Reshaping a minibinder against a Xenorhabdus HNH endonuclease

The surface this binder covers is made of loops. On an HNH endonuclease from Xenorhabdus, a stretch near the start of the chain joins several later loops to present a tryptophan, a tyrosine and a scattering of charged side chains. The 74-residue minibinder lays two helices across them.

The target sequence, possibly one domain of the full protein: MTVTIWNWQNEEGTSELECPCGSWKEHWKRFSEEDWPQQCAVYECNSPPEVGAHIINDDGDRIIVPMCNSCNGRGAGDFRFSLKDMRNPVSSEASDLCGQD

The starting binder: SLQRDFLLLMDKSDLSSAQRRRLQDIMGAKQKMMKTDDGQRAAIKGALKEVKGDKKMSKFMRELAKRNFPEVLN

The predicted pose of the binder on its target:
């Protein structure tokens, strides 16, 4: 899956969603196959990521990225951002695979 | 790819925070047209026009074009 780095926002209406992996952070770790990073995915944000945040772009791509609570708390439409990296994007829609080891 | 080179050039650049944000806004506004190579060429041409008054941002965009679609600079 290849996605653009530009023009992302937090996905509205996702706070009630639960991943069978236990958390969206665990979902990201499982499907990215990488260690939890030291910096938030938002370009130029240097805070440590705290959650697997649901983000969406104008193309309708819906992914999970490591994000600090400050960036994740900003409302859609008020905060648009670029990503630091587009390698191994993790679809939020892959959560139905989390129970299959 | 165009966006990987964008990130690499941003990391090496001496651009100010405002210039970096401006370039991100310019490219983000062209996101949908950049799904094809022809769209990417047009986006780079448009971005070059939008930054024409700024030497550092113009240098950035010319280098990005040189790495991905050098024919745009002709």
């Amino acid at each position: 899956m290849t996605v653009t780095i530009w023009n992302w926002q937090n996905e509205e209406g996702t706070s009630e969603l639960e991943c069978p992996c236990g958390s969206w952070k665990e979902h990201w770790k499982r499907f990215s196959e990488e260690d939890w990073p030291q910096q938030c995915a938002v370009y130029e944000c240097n805070s440590p990521p705290e959650v697997g945040a649901h983000i969406i772009n104008d193309d309708g791509d819906r992914i999970i990225v490591p994000m600090c609570n400050s960036c994740n708390g900003r409302g859609a439409g008020d905060f648009r951002f670029s990503l630091k990296d587009m390698r191994n994007p993790v679809s939020s829609e892959a959560s139905d695979l989390c129970g299959q080891d | 790819s165009l966006q990987r080179d964008f990130l690499l050039l941003m990391d090496k650049s001496d651009l100010s925070s405002a210039q970096r944000r401006r370039l991100q806004d310019i490219m983000g506004a062209k996101q949908k047209m950049m799904k094809t190579d022809d769209g990417q060429r047009a986006a780079i041409k448009g971005a070059l026009k939008e930054v024409k008054g700024d030497k550092k941002m113009s240098k950035f965009m010319r280098e990005l074009a040189k790495r991905n679609f050098p024919e745009v600079l002709n």

All structures here are computed, and so is every verdict on whether binding rises, falls or holds steady. Each variant is built on the baseline, meaning the best design so far, and compared with it. Replacements are always in the binder.

Q: What does Q31D do? On helix 2, Q31 rests against target T4 and hydrogen bonds to target N7 and D59.

A: It is expected to help, and becomes the baseline. D31 hydrogen bonds to target T4 and lies against T4 and W6, while binder Q24 gains a bond to W6 and binder D11 loses one to target Y43. The new bonds may outweigh that loss and the like charge of nearby target D59.

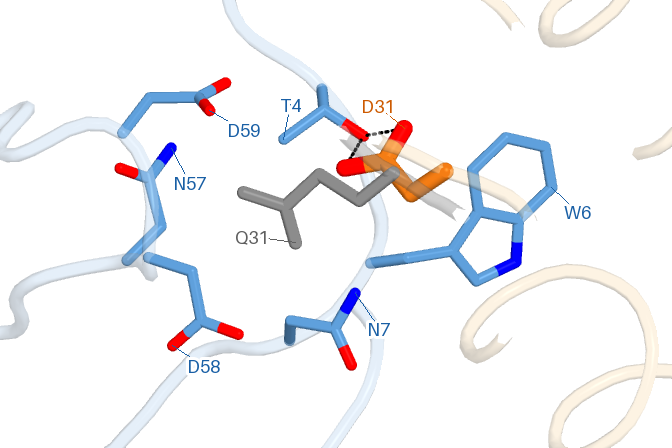
Q31D near target T4, W6, N7 and D59, with the old side chain gray, the new one orange and target residues blue. Here and below, any dashes link polar atoms that lie close in one sampled model; the description keeps to bonds found in a majority of the models.

Q: What about F6I/R21M? F6, on helix 1, touches target W6, and R21, on helix 2, only grazes target E44.

A: The pair is expected to help and is carried forward. I6 keeps the W6 contact, M21 settles against E44, and binder S17 gains a hydrogen bond to E44, though binder R20 and Q24 each lose one. Closer packing may be the reason, but neither replacement can be credited alone.

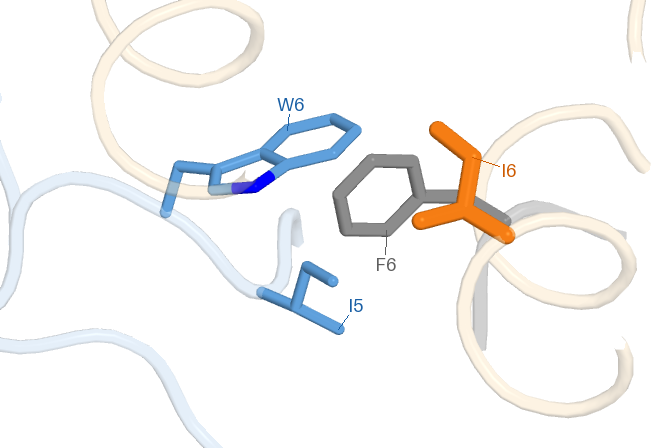
F6I beside target I5 and W6.

Q: How does G28D/K35L fare? On helix 2, the G28 backbone hydrogen bonds to target N7, and K35 forms a salt bridge with target D59.

A: It is expected to hurt badly, and no reliable bound arrangement emerges. Leucine cannot form the salt bridge, and aspartate may crowd a spot that suits glycine.

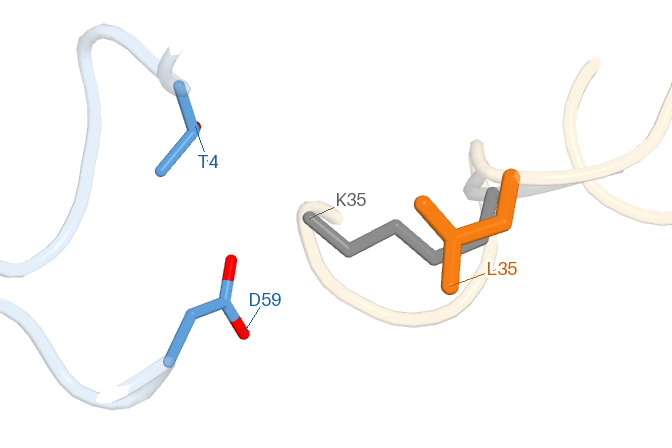
K35L placed on the baseline's pose, near target T4 and D59.

Q: And D31L/K35R? D31 touches target T4 and W6, and K35 pairs with target D59.

A: This is expected to hurt a great deal, leaving the binder's placement uncertain. Arginine keeps the positive charge, but leucine cannot make the side-chain hydrogen bond to T4, which may matter.

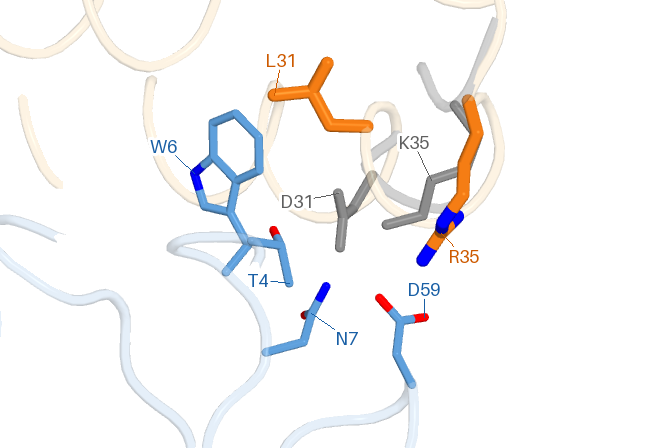
D31L/K35R placed on the baseline's pose, near target T4, W6, N7 and D59.

Q: What happens with Q3N/M27L? Q3, on helix 1, hydrogen bonds to the backbone of target V3 and I5, and M27, on helix 2, leans on target W6.

A: The changes are expected to hurt severely, with no convincing complex. Asparagine is one carbon shorter and may not reach that backbone, while branched leucine may fit W6 less well.

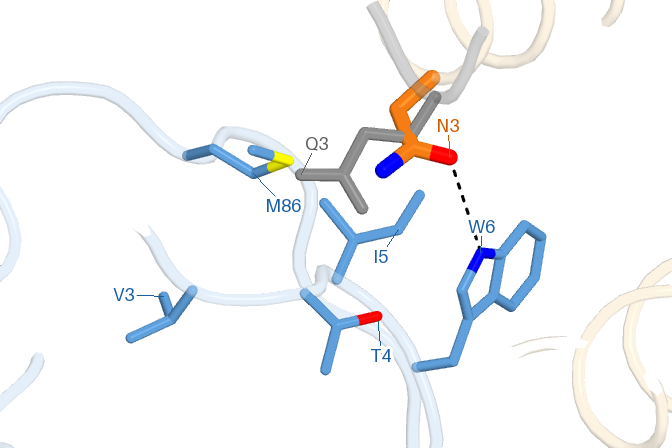
Q3N beside target V3, T4, I5 and W6.

Q: What of D31N/M34Y? Both old residues touch target W6, and D31 also bonds to target T4.

A: Again the variant is expected to hurt badly, and its docking is unresolved. Asparagine can still hydrogen bond, so the bulky tyrosine is a suspect, though the two effects cannot be separated.

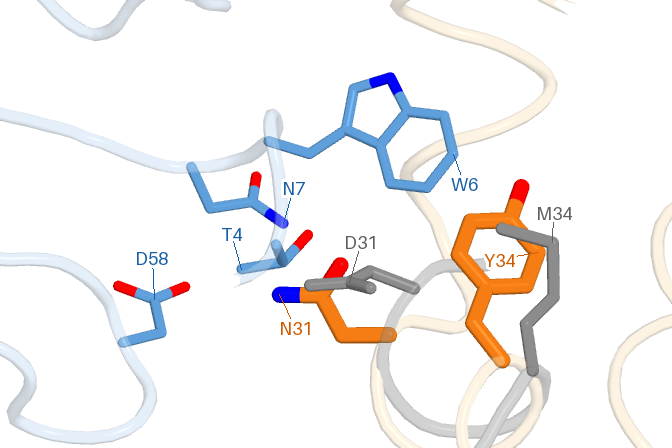
D31N/M34Y placed on the baseline's pose, near target T4, W6 and N7.

Q: How about M21H/K35R? M21 lies against target E44, and K35 bridges to target D59.

A: Together they are expected to hurt sharply. Yet H21 and R35 keep both contacts, and only the packing of binder R20 on target Y43 disappears. That hardly explains so large a drop.

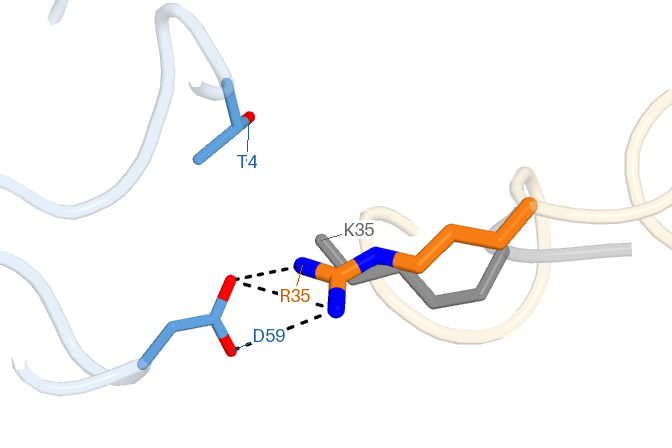
K35R near target T4 and D59.

Q: What does L7V/G28N do? L7, on helix 1, nestles among target I5, Y43 and K84, and the G28 backbone bonds to target N7.

A: It is expected to hurt greatly, and the binder finds no dependable position. Valine may be too short to span those three partners, or asparagine too large for the glycine's place.

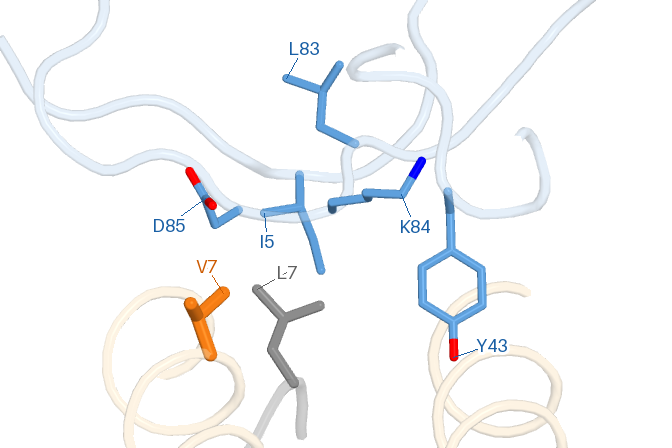
L7V among target I5, Y43 and K84.

Q: And L7Q/R20P? L7 touches target I5, Y43 and K84, while R20, on helix 2, rests on Y43 and forms a salt bridge with target E44.

A: This pair is expected to hurt heavily and yields no trustworthy complex. Glutamine puts a polar group in a greasy spot, and proline removes the charge and probably disturbs the helix.

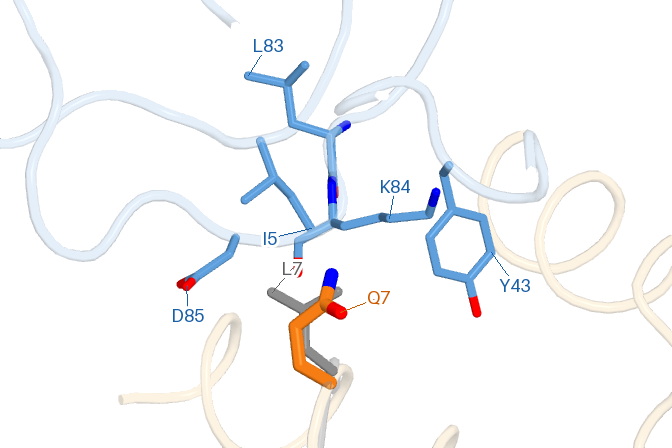
L7Q placed on the baseline's pose, among target I5, Y43 and K84.

Q: What comes of M10F? On helix 1, M10 sits against target Y43.

A: This one replacement is expected to hurt badly, with no clear binding mode remaining. A rigid ring may not fit where flexible methionine does.

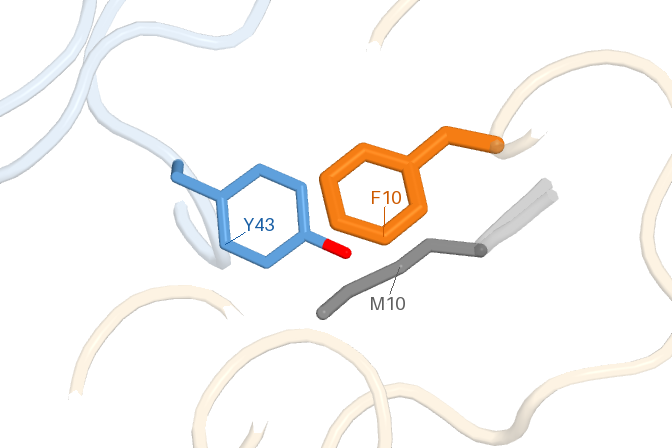
M10F beside target Y43.

Q: How does S17I/Q24L fare? On helix 2, S17 hydrogen bonds to target E44, and Q24 bonds to target W6 and touches target Y43.

A: It is expected to help, giving a new baseline. I17 lies against Y43 and E44, and L24 contacts both W6 and Y43, with a backbone hydrogen bond to W6. Covering these rings with nonpolar side chains plausibly repays the loss of the salt bridge from binder R20 to E44, though the credit belongs to the pair.

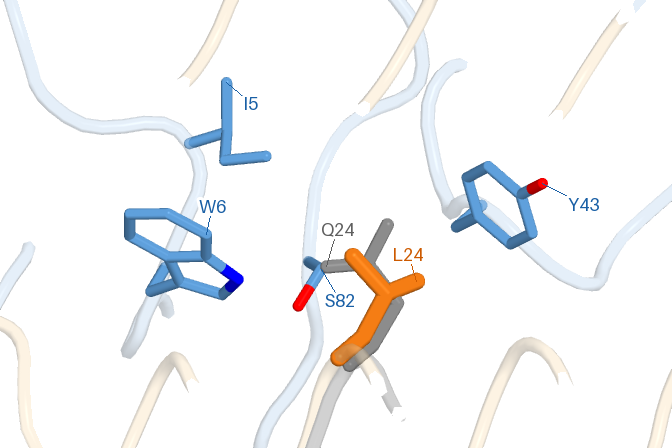
Q24L near target I5, W6, Y43 and S82.

Q: What about L7I/K35R? L7 reaches target I5, Y43 and K84, and K35 pairs with target D59.

A: The combination is expected to hurt. R35 keeps the bridge, but I7 reaches only I5, and binder Q3 slips off target W6. Isoleucine's earlier branch point may be the trouble, although arginine could contribute.

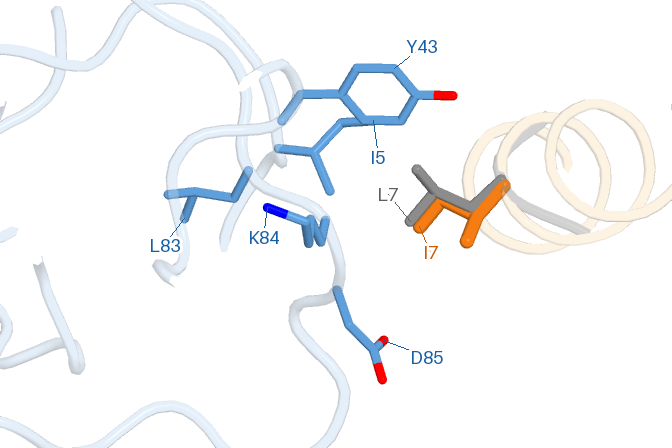
L7I among target I5, Y43 and K84.

Q: What does L7F do at that same spot among target I5, Y43 and K84?

A: It is expected to hurt. F7 keeps I5 and K84 but trades Y43 for target D85. Binder R4 gains a salt bridge to D85 and binder M21 reaches Y43, apparently without making up for leucine's fit.

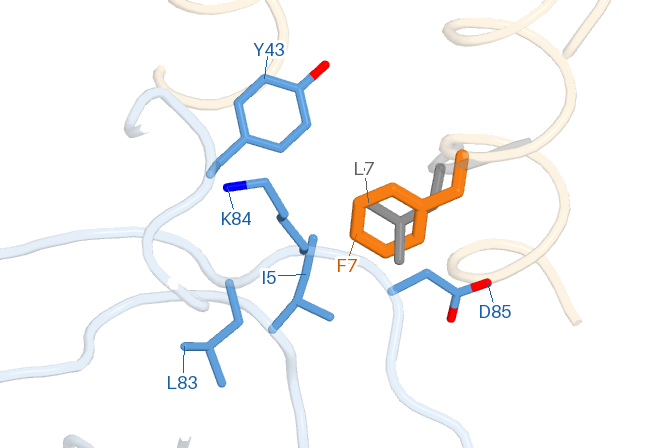
L7F among target I5, Y43, K84 and D85.

Q: And L7S/M21N? L7 fills the space by target I5, Y43 and K84, and M21 touches target E44.

A: These are expected to hurt severely, and the complex becomes ill defined. Both put smaller, polar side chains in place of nonpolar ones, probably leaving gaps.

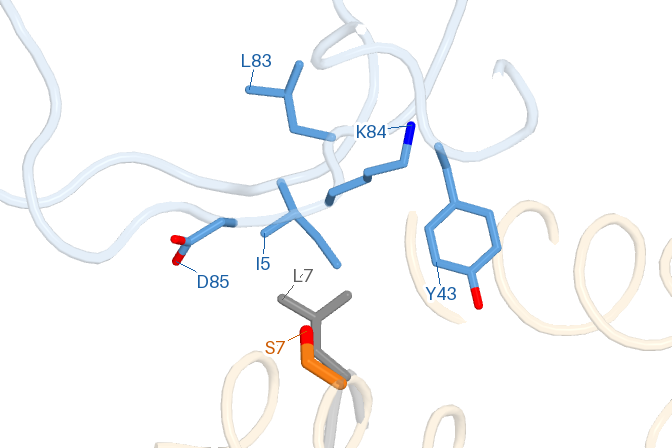
L7S placed on the baseline's pose, among target I5, Y43 and K84.

Q: What happens with I6V/K32A? I6 touches target W6, and K32, on helix 2, only brushes target D58.

A: Binding is expected to stay about the same, so the baseline stands. V6 still meets W6, A32 has no lasting contact, and binder L24 loses its backbone bond to W6. The lysine probably contributes little.

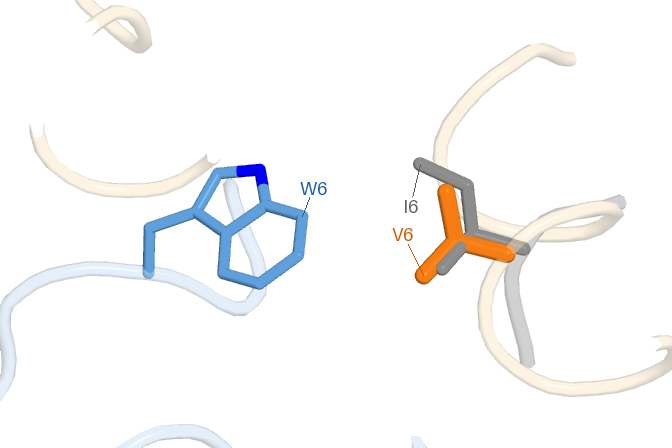
I6V beside target W6.

Q: What of I17M? I17 lies against target Y43 and E44.

A: It is expected to make little difference and is not kept. M17 touches the same two residues, and binder M10 moves against Y43. Either nonpolar side chain seems to serve here.

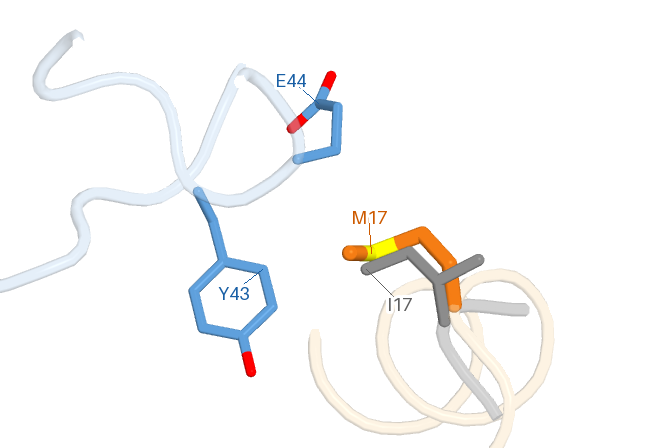
I17M beside target Y43 and E44.

Q: How does L7Y fare, in place of the leucine touching target I5, Y43 and K84?

A: Tyrosine is expected to hurt badly. Y7 contacts target K84 and D85 but leaves both I5 and Y43, and a new salt bridge from binder R4 to D85 does not compensate. The larger, more polar ring probably fits poorly in leucine's space.

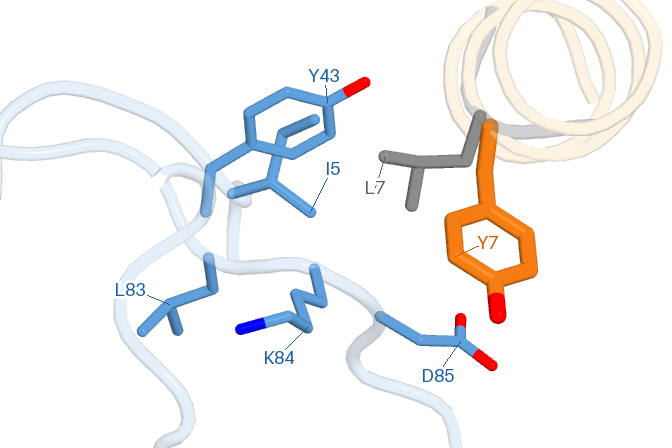
L7Y among target I5, Y43, K84 and D85.

Q: What about L7Y/M10L? L7 has its same three partners, while M10 in this baseline only skims target Y43.

A: This too is expected to hurt greatly. Y7 touches target Y43, K84 and D85, binder M21 reaches Y43, and L10 still makes only glancing contact. Target I5 is again missed by Y7, suggesting that reaching Y43 is not enough.

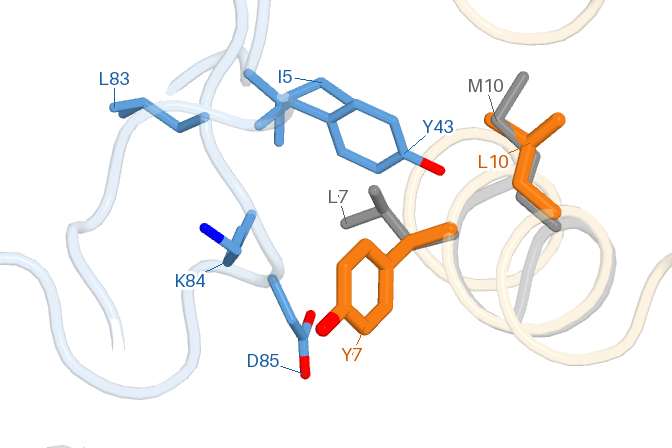
L7Y/M10L near target I5, Y43, K84 and D85.

The best design overall carries F6I/S17I/R21M/Q24L/Q31D. It has a confidently modelled interface and is predicted to bind far better than the start.

Its sequence: SLQRDILLLMDKSDLSIAQRMRLLDIMGAKDKMMKTDDGQRAAIKGALKEVKGDKKMSKFMRELAKRNFPEVLN

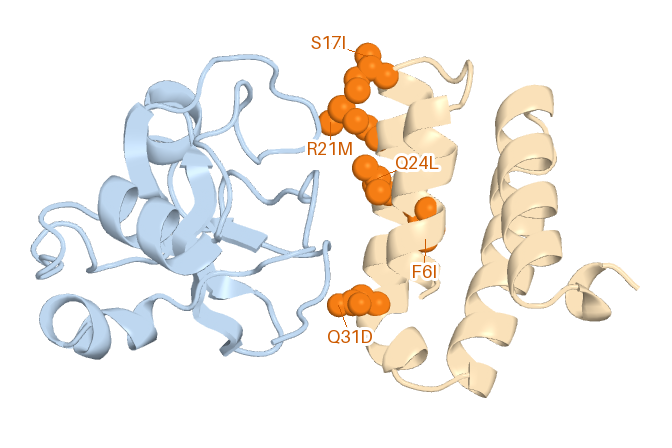
The final complex, with the target pale blue, the binder pale orange and side chains that differ from the start as orange spheres.

The predictions favor nonpolar cover for target W6 and Y43. Binder I6, L24, M27 and M34 surround W6, while I17, R20 and M21 cover the patch formed by Y43 and E44. Valine appears acceptable at binder position 6, as does methionine at 17. Position 7 is the most clearly selective: leucine alone is seen to reach target I5, Y43 and K84 together, and every variant that replaces it is expected to hurt.

Around that core, the favored design has binder Q3 bonding to the target backbone, G28 next to target N7, D31 bonding to target T4 and K35 pairing with target D59. These binder residues are only replaced in pairs once established, so their individual importance is uncertain. The predictions argue against aromatic rings at binder positions 7 and 10, and, less directly, against a side chain at 28, proline in helix 2 and giving up close packing for an extra salt bridge.